Interviewer: A tyrosine sits beside a hydrophobic patch on our target, a transcriptional regulator or possibly one domain of it. Facing it is an 87-residue minibinder.

Target: MLGEVCRQFRIANHIKLREIEGNPNIKTLSGFEMGVNLSSKHFMKYVRYALEHNLYNDLTMRIADGVSKGEVE

Starting binder: MSEEELILARVESKLKEAESAINAGDISRARGVAYLLVLAYLAIRKSKSPRAKKARRRIRKFLRKHLPDILEDLEEFVAELAAEEAQ

Folding the sequences together gives this model.
């Protein structure tokens, strides 16, 4: 799911959950990564982080790969 | 081929894929493809080329019709970026 791709993006770049933008508690963001919460509002936090840290192409490639393999469905 | 042209070609391909998923009733797949459309939208958000303007319009139209929750979050994000750039 989208959350797992976002999790792999975060872990691969050595990013802690608390570094992803916003102040909802990190349990909600962890729930998004595990597929409990499917809100695109959480996805946009990873997009913001990627824009701010020159990781936009990395995030894009990971999402594209996941879509191609049916892992972001 | 420029980076923008590559992005625009991807938009055309992914809009077709997203419409196909909707027509098949596969909303989960349509949402997956829509995230790539969001990323492409943001990558070209400031381009003034007619082709980029058309692509952004087509993405918004698709999202408004089928995935309005995603469009709401995209438009909020774009508004936030614009406000930050105005400072």
């Amino acid at each position: 799911m989208l959350g797992e791709v976002c999790r792999q993006f975060r872990i691969a770049n050595h990013i802690k959950l608390r570094e992803i933008e916003g102040n909802p508690n990190i349990k909600t963001l962890s729930g998004f990564e595990m597929g409990v919460n499917l809100s695109s509002k959480h996805f946009m936090k990873y997009v913001r982080y990627a824009l701010e840290h020159n990781l936009y192409n990395d995030l894009t490639m990971r999402i594209a790969d996941g879509v191609s393999k049916g892992e972001v469905e | 081929m420029s980076e923008e042209e590559l992005i625009l070609a991807r938009v055309e391909s992914k809009l077709k894929e997203a419409e196909s998923a909707i027509n098949a009733g596969d909303i989960s797949r349509a949402r997956g493809v829509a995230y790539l459309l969001v990323l492409a939208y943001l990558a070209i958000r400031k381009s003034k080329s007619p082709r980029a303007k058309k692509a952004r319009r087509r993405i918004r139209k698709f999202l408004r019709k089928h995935l309005p929750d995603i469009l709401e979050d995209l438009e909020e994000f774009v508004a936030e970026l614009a406000a930050e750039e105005a400072q």

How should we read the comparisons?

Designer: Structures and binding outcomes alike come from computation, not measurement. Each design modifies the running best, and its replacements carry forward only if it comes out ahead. Replaced residues are always the binder's, and their contact partners the target's.

Interviewer: Take arginine 29 to alanine, valine 38 to methionine, glutamate 76 to glutamine and phenylalanine 77 to alanine. Glu76 pairs with target Lys41, while Phe77 covers Met44, Val47, Arg48 and Leu51. Would you expect these to destabilise the complex?

Designer: Yes, it is likely destabilised. Ala77 reaches only Met44, and Gln76 loses the salt bridge. Either loss could contribute.

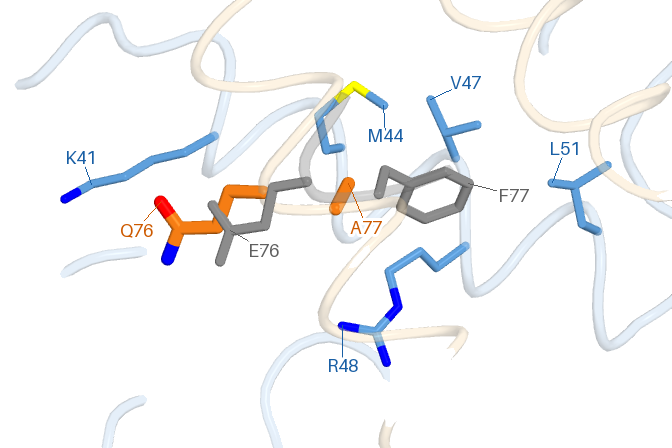
Phenylalanine 77 to alanine and glutamate 76 to glutamine, with old side chains gray, new ones orange, and target residues, including Lys41 and Met44, blue. Dashes in these pictures mark polar contacts in a single prediction; the text goes by what most predictions agree on, which may be fewer bonds.

Interviewer: Consider glutamate 3 to asparagine with leucine 39 to tryptophan. Leu39 nestles among target Phe43, Val47, Tyr56, Thr60 and Ile63. Is this a downgrade?

Designer: Yes, a large predicted downgrade. Asn3 hydrogen-bonds to Tyr56, but Trp39 loses Phe43 and Ile63, suggesting the ring is too bulky.

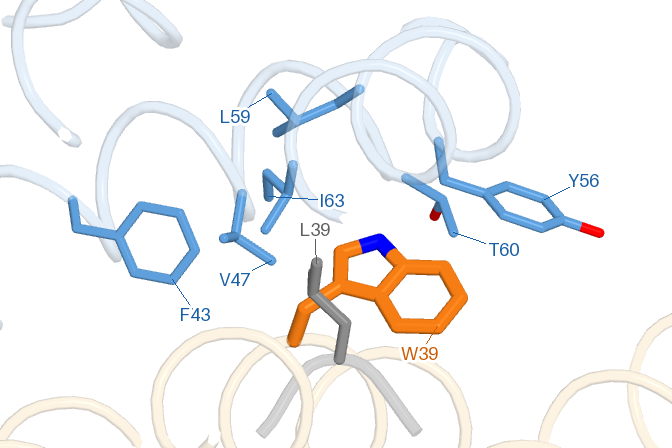
Leucine 39 to tryptophan, with target Phe43, Tyr56 and Ile63.

Interviewer: Binder Arg29 grazes target Glu73. Is arginine 29 to histidine an upgrade?

Designer: No, more of a predicted sidegrade. His29 only brushes Val67, so the position seems peripheral.

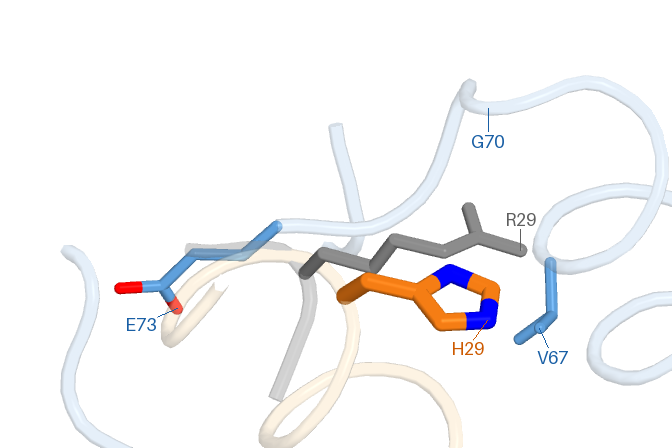
Arginine 29 to histidine, with target Val67 and Glu73.

Interviewer: Rank arginine 29 to leucine, arginine 31 to isoleucine, leucine 42 to phenylalanine and glutamate 76 to isoleucine against the running best. Leu42 skims target Met44, Val47 and Tyr56.

Designer: The running best is predicted to bind far more strongly. Phe42 meets Val47 and Leu51, but binder positions 73 and 76 both lose their salt bridges to Lys41, which may outweigh that packing.

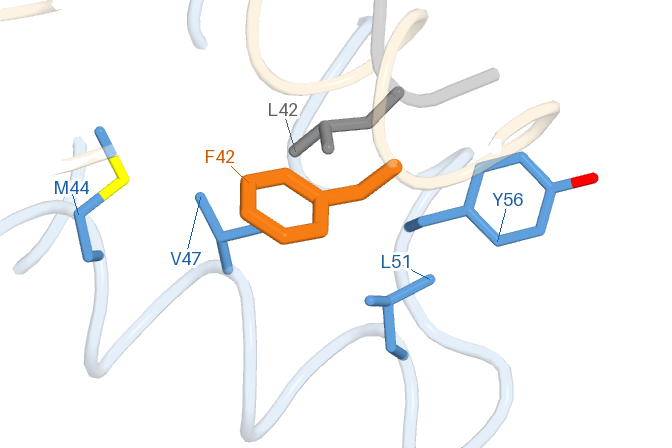
Leucine 42 to phenylalanine, with target Val47 and Leu51.

Interviewer: Binder Glu80 forms a salt bridge with target Arg48, which Leu81 hardly reaches. Would glutamate 80 to lysine plus leucine 81 to glutamine destabilise the complex?

Designer: No, it is likely stabilised, and both carry forward. Lys80 has no lasting contact, but Gln81 hydrogen-bonds to Arg48, and binder Ile7 gains Tyr56. The old salt bridge appears dispensable, though neither replacement can be credited alone.

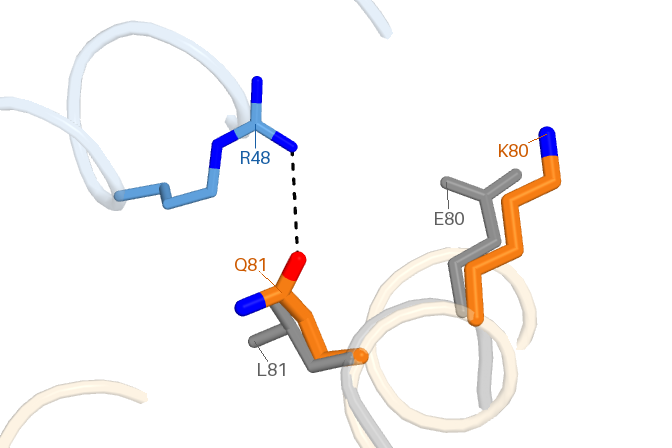
Leucine 81 to glutamine and glutamate 80 to lysine near target Arg48, with the old binder laid onto the new pose.

Interviewer: Next come glutamate 3 to phenylalanine, serine 28 to arginine, leucine 74 to lysine and glutamine 81 to isoleucine. Ser28 rests on target Glu73, and Leu74 on Met44. Should we consider this a downgrade?

Designer: Yes, a predicted downgrade, although Arg28 gains a salt bridge with Glu73. Loosening the Met44 packing and losing the hydrogen bond from position 81 may cost more.

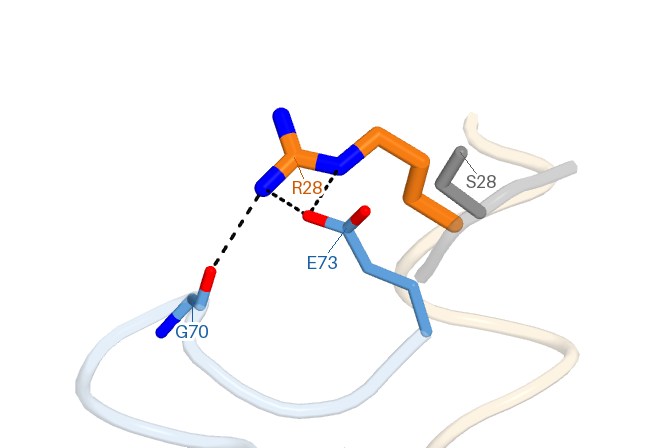
Serine 28 to arginine, with target Gly70 and Glu73.

Interviewer: Binder Asp73 hydrogen-bonds to target Ser40 and leans on Lys41. Is aspartate 73 to glutamate an upgrade?

Designer: No, a large predicted downgrade. The glutamate still touches Lys41, but the Ser40 bond disappears, as do the links from binder Glu76 to Lys41 and Gln81 to Arg48. With charge unchanged, the extra methylene probably misplaces the carboxylate.

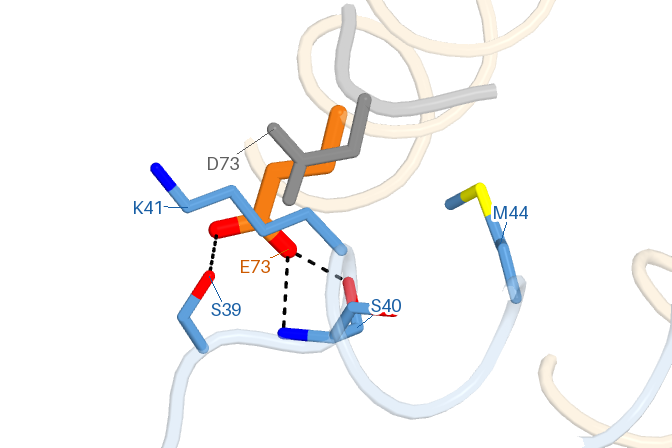
Aspartate 73 to glutamate, with target Ser40 and Lys41.

Interviewer: Take glutamate 3 to lysine, arginine 10 to serine, leucine 36 to phenylalanine and leucine 74 to valine. Leu36 lies against target Ile63 and Ala64. Which binds more strongly, this or the running best?

Designer: The running best, by a wide predicted margin. Phe36 adds Thr60, while binder Leu39 loses Ile63. Crowding is possible, but the contacts hardly explain such a drop.

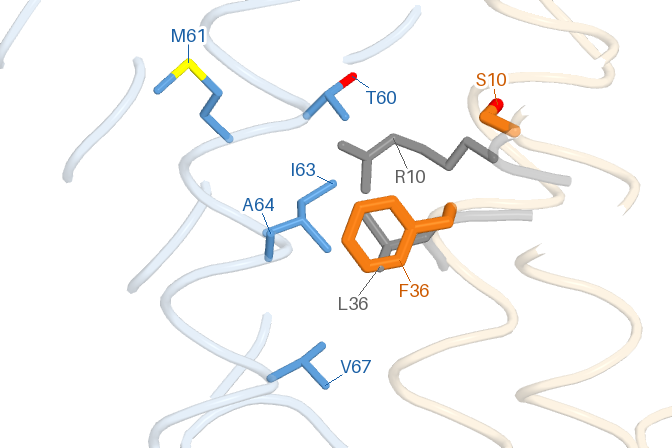
Leucine 36 to phenylalanine and arginine 10 to serine, with target Thr60, Ile63 and Ala64.

Interviewer: Binder Ala43 touches target Tyr56. Would you expect leucine 36 to tryptophan with alanine 43 to tryptophan to destabilise the complex?

Designer: Yes, likely severely. Trp36 keeps Ala64 but loses Ile63, and Trp43 stays on Tyr56 while binder Ile7 leaves it. Two large rings may keep the helix from seating well.

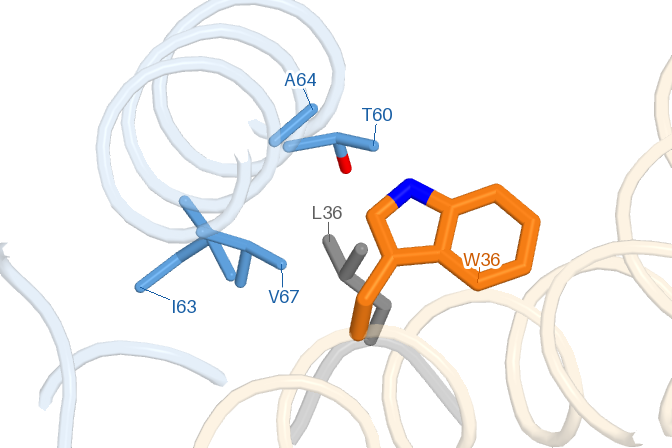
Leucine 36 to tryptophan, with target Ile63 and Ala64.

Interviewer: Now alanine 43 to leucine, aspartate 73 to glutamate, phenylalanine 77 to leucine and glutamine 81 to glutamate. The originals contact target residues including Tyr56, Ser40, Met44 and Arg48. Does this count as a downgrade?

Designer: Yes, a large predicted one. The binder's placement is too uncertain to read contacts from. Glutamate at binder position 73 is a suspect, given its effect alone.

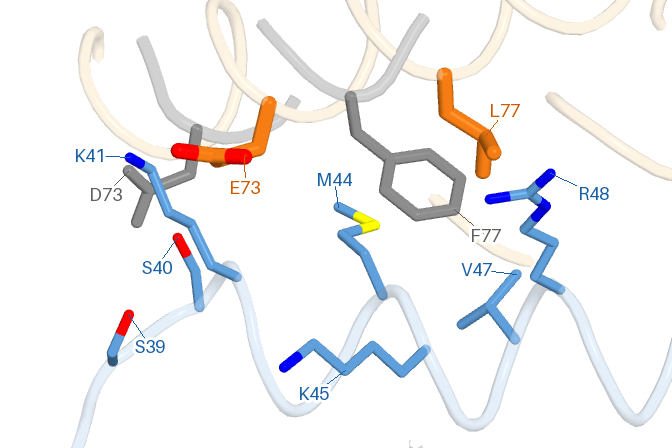
Aspartate 73 to glutamate and phenylalanine 77 to leucine, with target Ser40, Met44 and Arg48.

Interviewer: Is serine 28 to glycine, removing a side chain that rests on target Glu73, an upgrade?

Designer: No, a sidegrade in the predictions. Gly28 merely skims Val72 and Glu73, so the serine's contact probably contributes little.

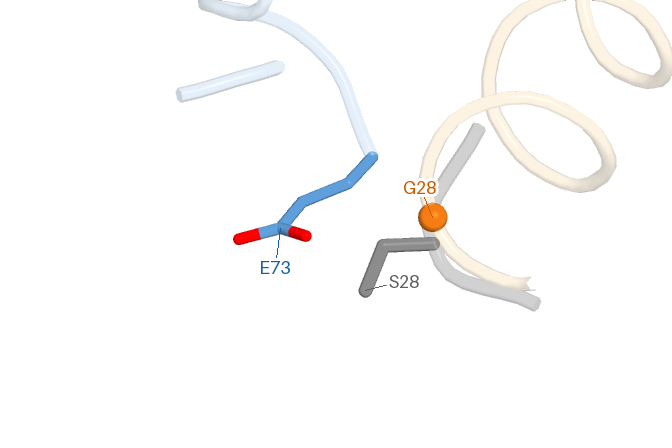
Serine 28 to glycine, with target Glu73.

Interviewer: Rank isoleucine 7 to proline, aspartate 69 to threonine, isoleucine 70 to valine and phenylalanine 77 to tyrosine against the running best. Ile7 meets target Tyr56, and Phe77 now covers Met44, Lys45 and Arg48.

Designer: The running best is expected to bind more strongly. Tyr77 loses Lys45, and binder Gln81 its hydrogen bond. Pro7 keeps Tyr56, but lacks a backbone amide hydrogen and may disturb the first helix.

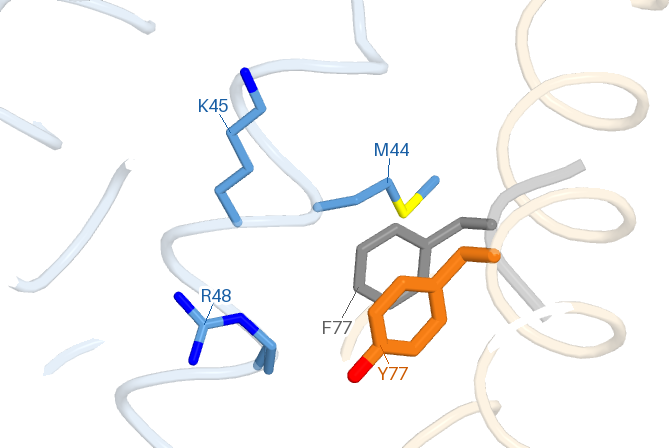
Phenylalanine 77 to tyrosine, with target Met44, Lys45 and Arg48.

Interviewer: Binder Ile7 and Ala43 both touch target Tyr56. Would glutamate 3 to phenylalanine, isoleucine 7 to leucine, arginine 10 to serine and alanine 43 to leucine destabilise the complex?

Designer: Yes, it is likely destabilised. Leu43 keeps Tyr56, Leu7 does not, and binder residues 38, 39 and 42 each shed some packing. Extra bulk at 43 may shift their helix.

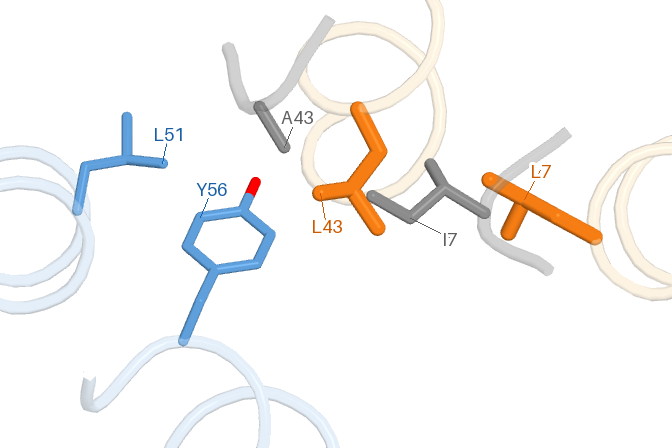
Alanine 43 to leucine and isoleucine 7 to leucine, with target Leu51 and Tyr56.

Interviewer: Binder Leu39 contacts target Phe43, Val47, Tyr56, Leu59, Thr60 and Ile63. Should leucine 39 to alanine be considered a downgrade?

Designer: No, a predicted upgrade, and it carries forward. Ala39 keeps only Val47 and Tyr56, but its binder neighbours gain: Leu36 reaches Thr60, Leu42 meets Met44, and the Ala40 backbone hydrogen-bonds to Tyr56. A smaller side chain plausibly lets the whole helix settle closer.

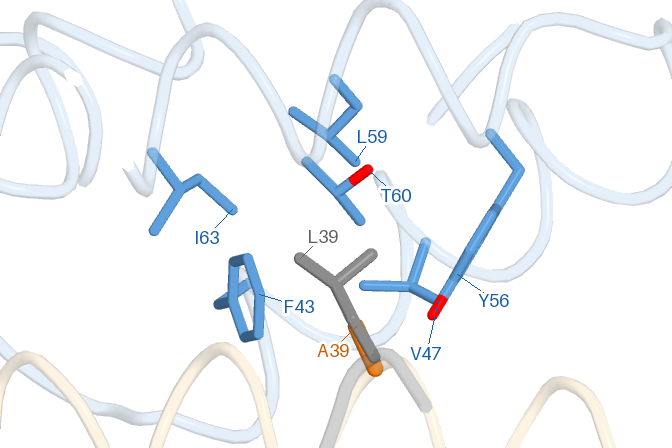
Leucine 39 to alanine, with target Val47, Tyr56 and Ile63.

Interviewer: Take serine 28 to glycine, arginine 29 to histidine, aspartate 69 to glutamine and glutamine 81 to leucine. Only Gln81 has a firm contact, its hydrogen bond to target Arg48. Is this an upgrade?

Designer: Yes, a predicted upgrade, and all four carry forward. Gly28, His29 and Leu81 only graze the target, and Gln69 has no steady partner. The contacts don't explain the gain.

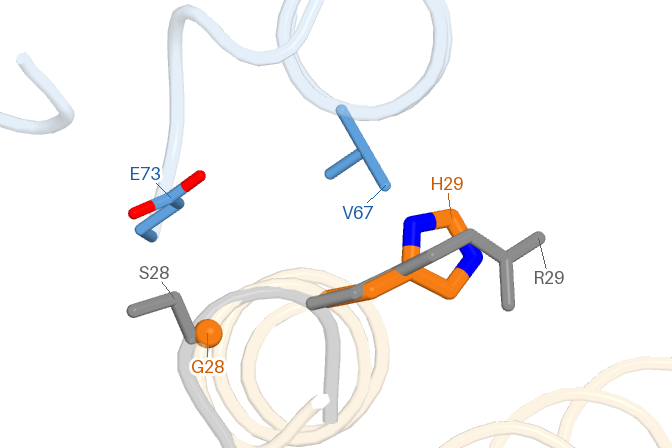
Serine 28 to glycine and arginine 29 to histidine, with target Val67 and Glu73.

Interviewer: How do isoleucine 7 to valine, alanine 40 to serine, isoleucine 70 to alanine and leucine 81 to valine together rank against the running best? Ile7 and Ala40 engage target Tyr56, while Ile70 brushes Ser40 and Met44.

Designer: Predicted binding is stronger for the running best. The new serine keeps the backbone bond and Val81 meets Arg48, but Val7 scarcely reaches Tyr56 and Ala70 loses touch. Trimming the isoleucines may be the cost.

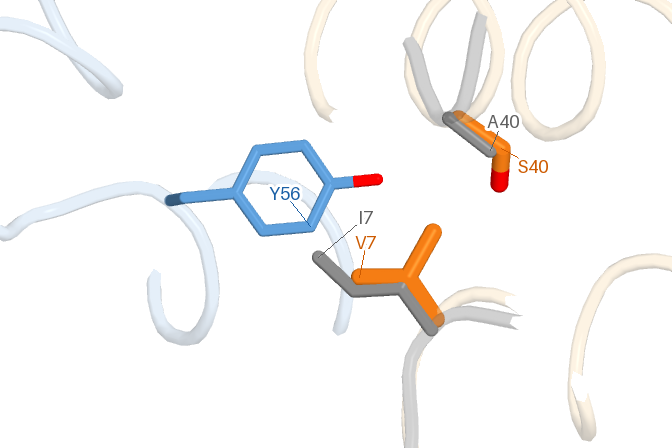
Alanine 40 to serine and isoleucine 7 to valine, with target Tyr56.

Interviewer: Binder Ala39 sits against target Val47 and Tyr56. Would alanine 39 to tyrosine destabilise the complex?

Designer: Yes, likely so. Tyr39 adds Leu51, Leu59, Thr60 and Ile63, yet binder Leu36 loses Thr60 and Ala40 its backbone bond. Bulk here seems to win contacts at its neighbours' expense.

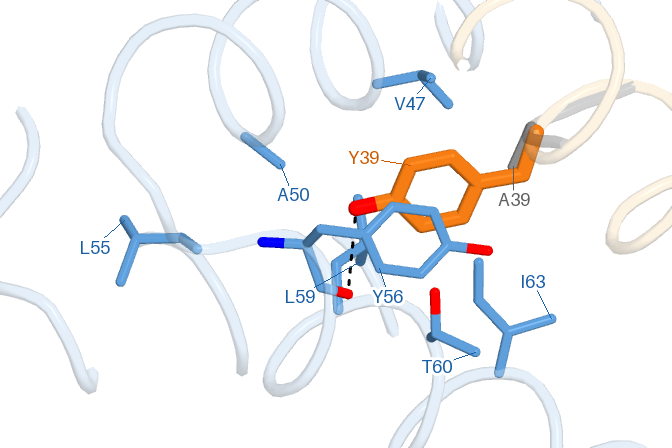
Alanine 39 to tyrosine, with target Val47, Tyr56 and Thr60.

Interviewer: Is isoleucine 7 to leucine with alanine 40 to valine, both at contacts with target Tyr56, a downgrade?

Designer: No, essentially a lateral move in the predictions. Leu7 preserves the packing and Val40 the backbone bond, which probably depends little on the side chain.

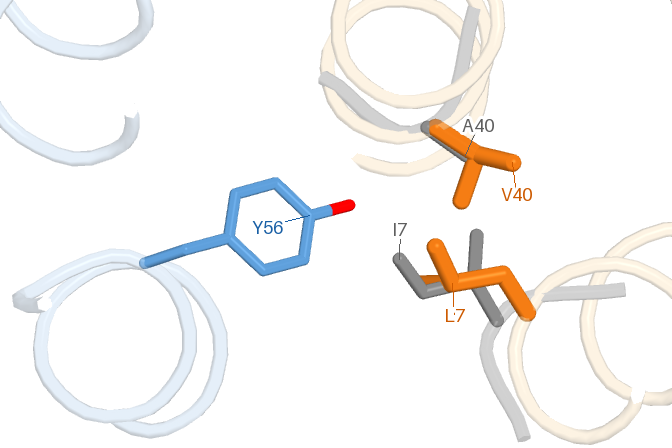
Isoleucine 7 to leucine and alanine 40 to valine, with target Tyr56.

Interviewer: Consider histidine 29 to aspartate, tyrosine 35 to isoleucine, leucine 36 to valine and valine 38 to serine. Tyr35 spans target Leu2, Phe43, Val72 and Glu73; Leu36 covers Thr60, Ile63 and Ala64; Val38 meets Met44. An upgrade?

Designer: No, a large predicted downgrade. Ile35 retains only Leu2 and Phe43, Val36 makes glancing contacts, and Ser38 leaves Met44. Together they probably strip away too much hydrophobic surface.

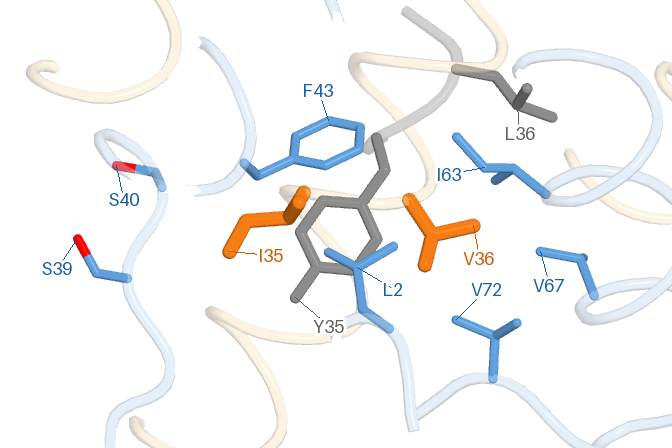
Tyrosine 35 to isoleucine and leucine 36 to valine, with target Leu2, Phe43 and Ile63.

Interviewer: Which design is best overall?

Designer: The one carrying Gly28, His29, Ala39, Gln69 and Lys80, with position 81 back at leucine. Its interface is confidently modelled, and its predicted binding is far better than the starting binder's.

Final binder: MSEEELILARVESKLKEAESAINAGDIGHARGVAYLLVAAYLAIRKSKSPRAKKARRRIRKFLRKHLPQILEDLEEFVAKLAAEEAQ

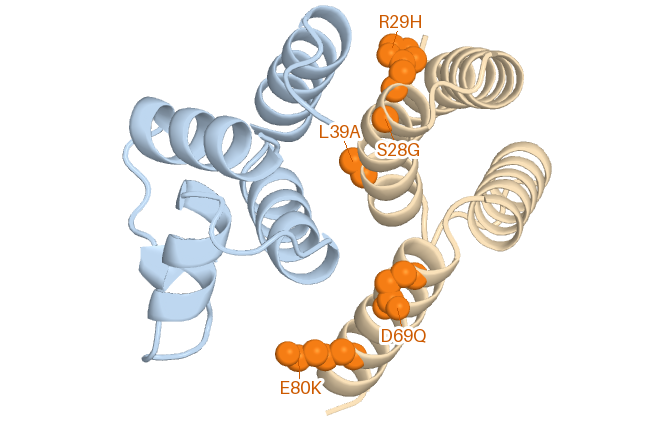
The final complex, with the target pale blue, the binder pale orange, and side chains that differ from the start as orange spheres.

Interviewer: What does this target want from a binder?

Designer: The predictions favor a closely seated hydrophobic second helix. Binder Tyr35, Leu36, Val38 and Leu42 cover the patch around target Phe43, Met44, Val47 and Ile63. Target Tyr56 is met by binder Ile7, small side chains at 39 and 43, and the backbone at 40. On the fourth helix, they favor a short acid, Asp73, for target Ser40, with Glu76 for Lys41, and Leu74 and Phe77 over Met44.

They disfavor bulk at binder position 39 and a longer acid at 73, both seen in single replacements. Resizing Leu36, enlarging Ala43 and replacing Glu76 or Phe77 also look risky, though that evidence comes only from combined replacements.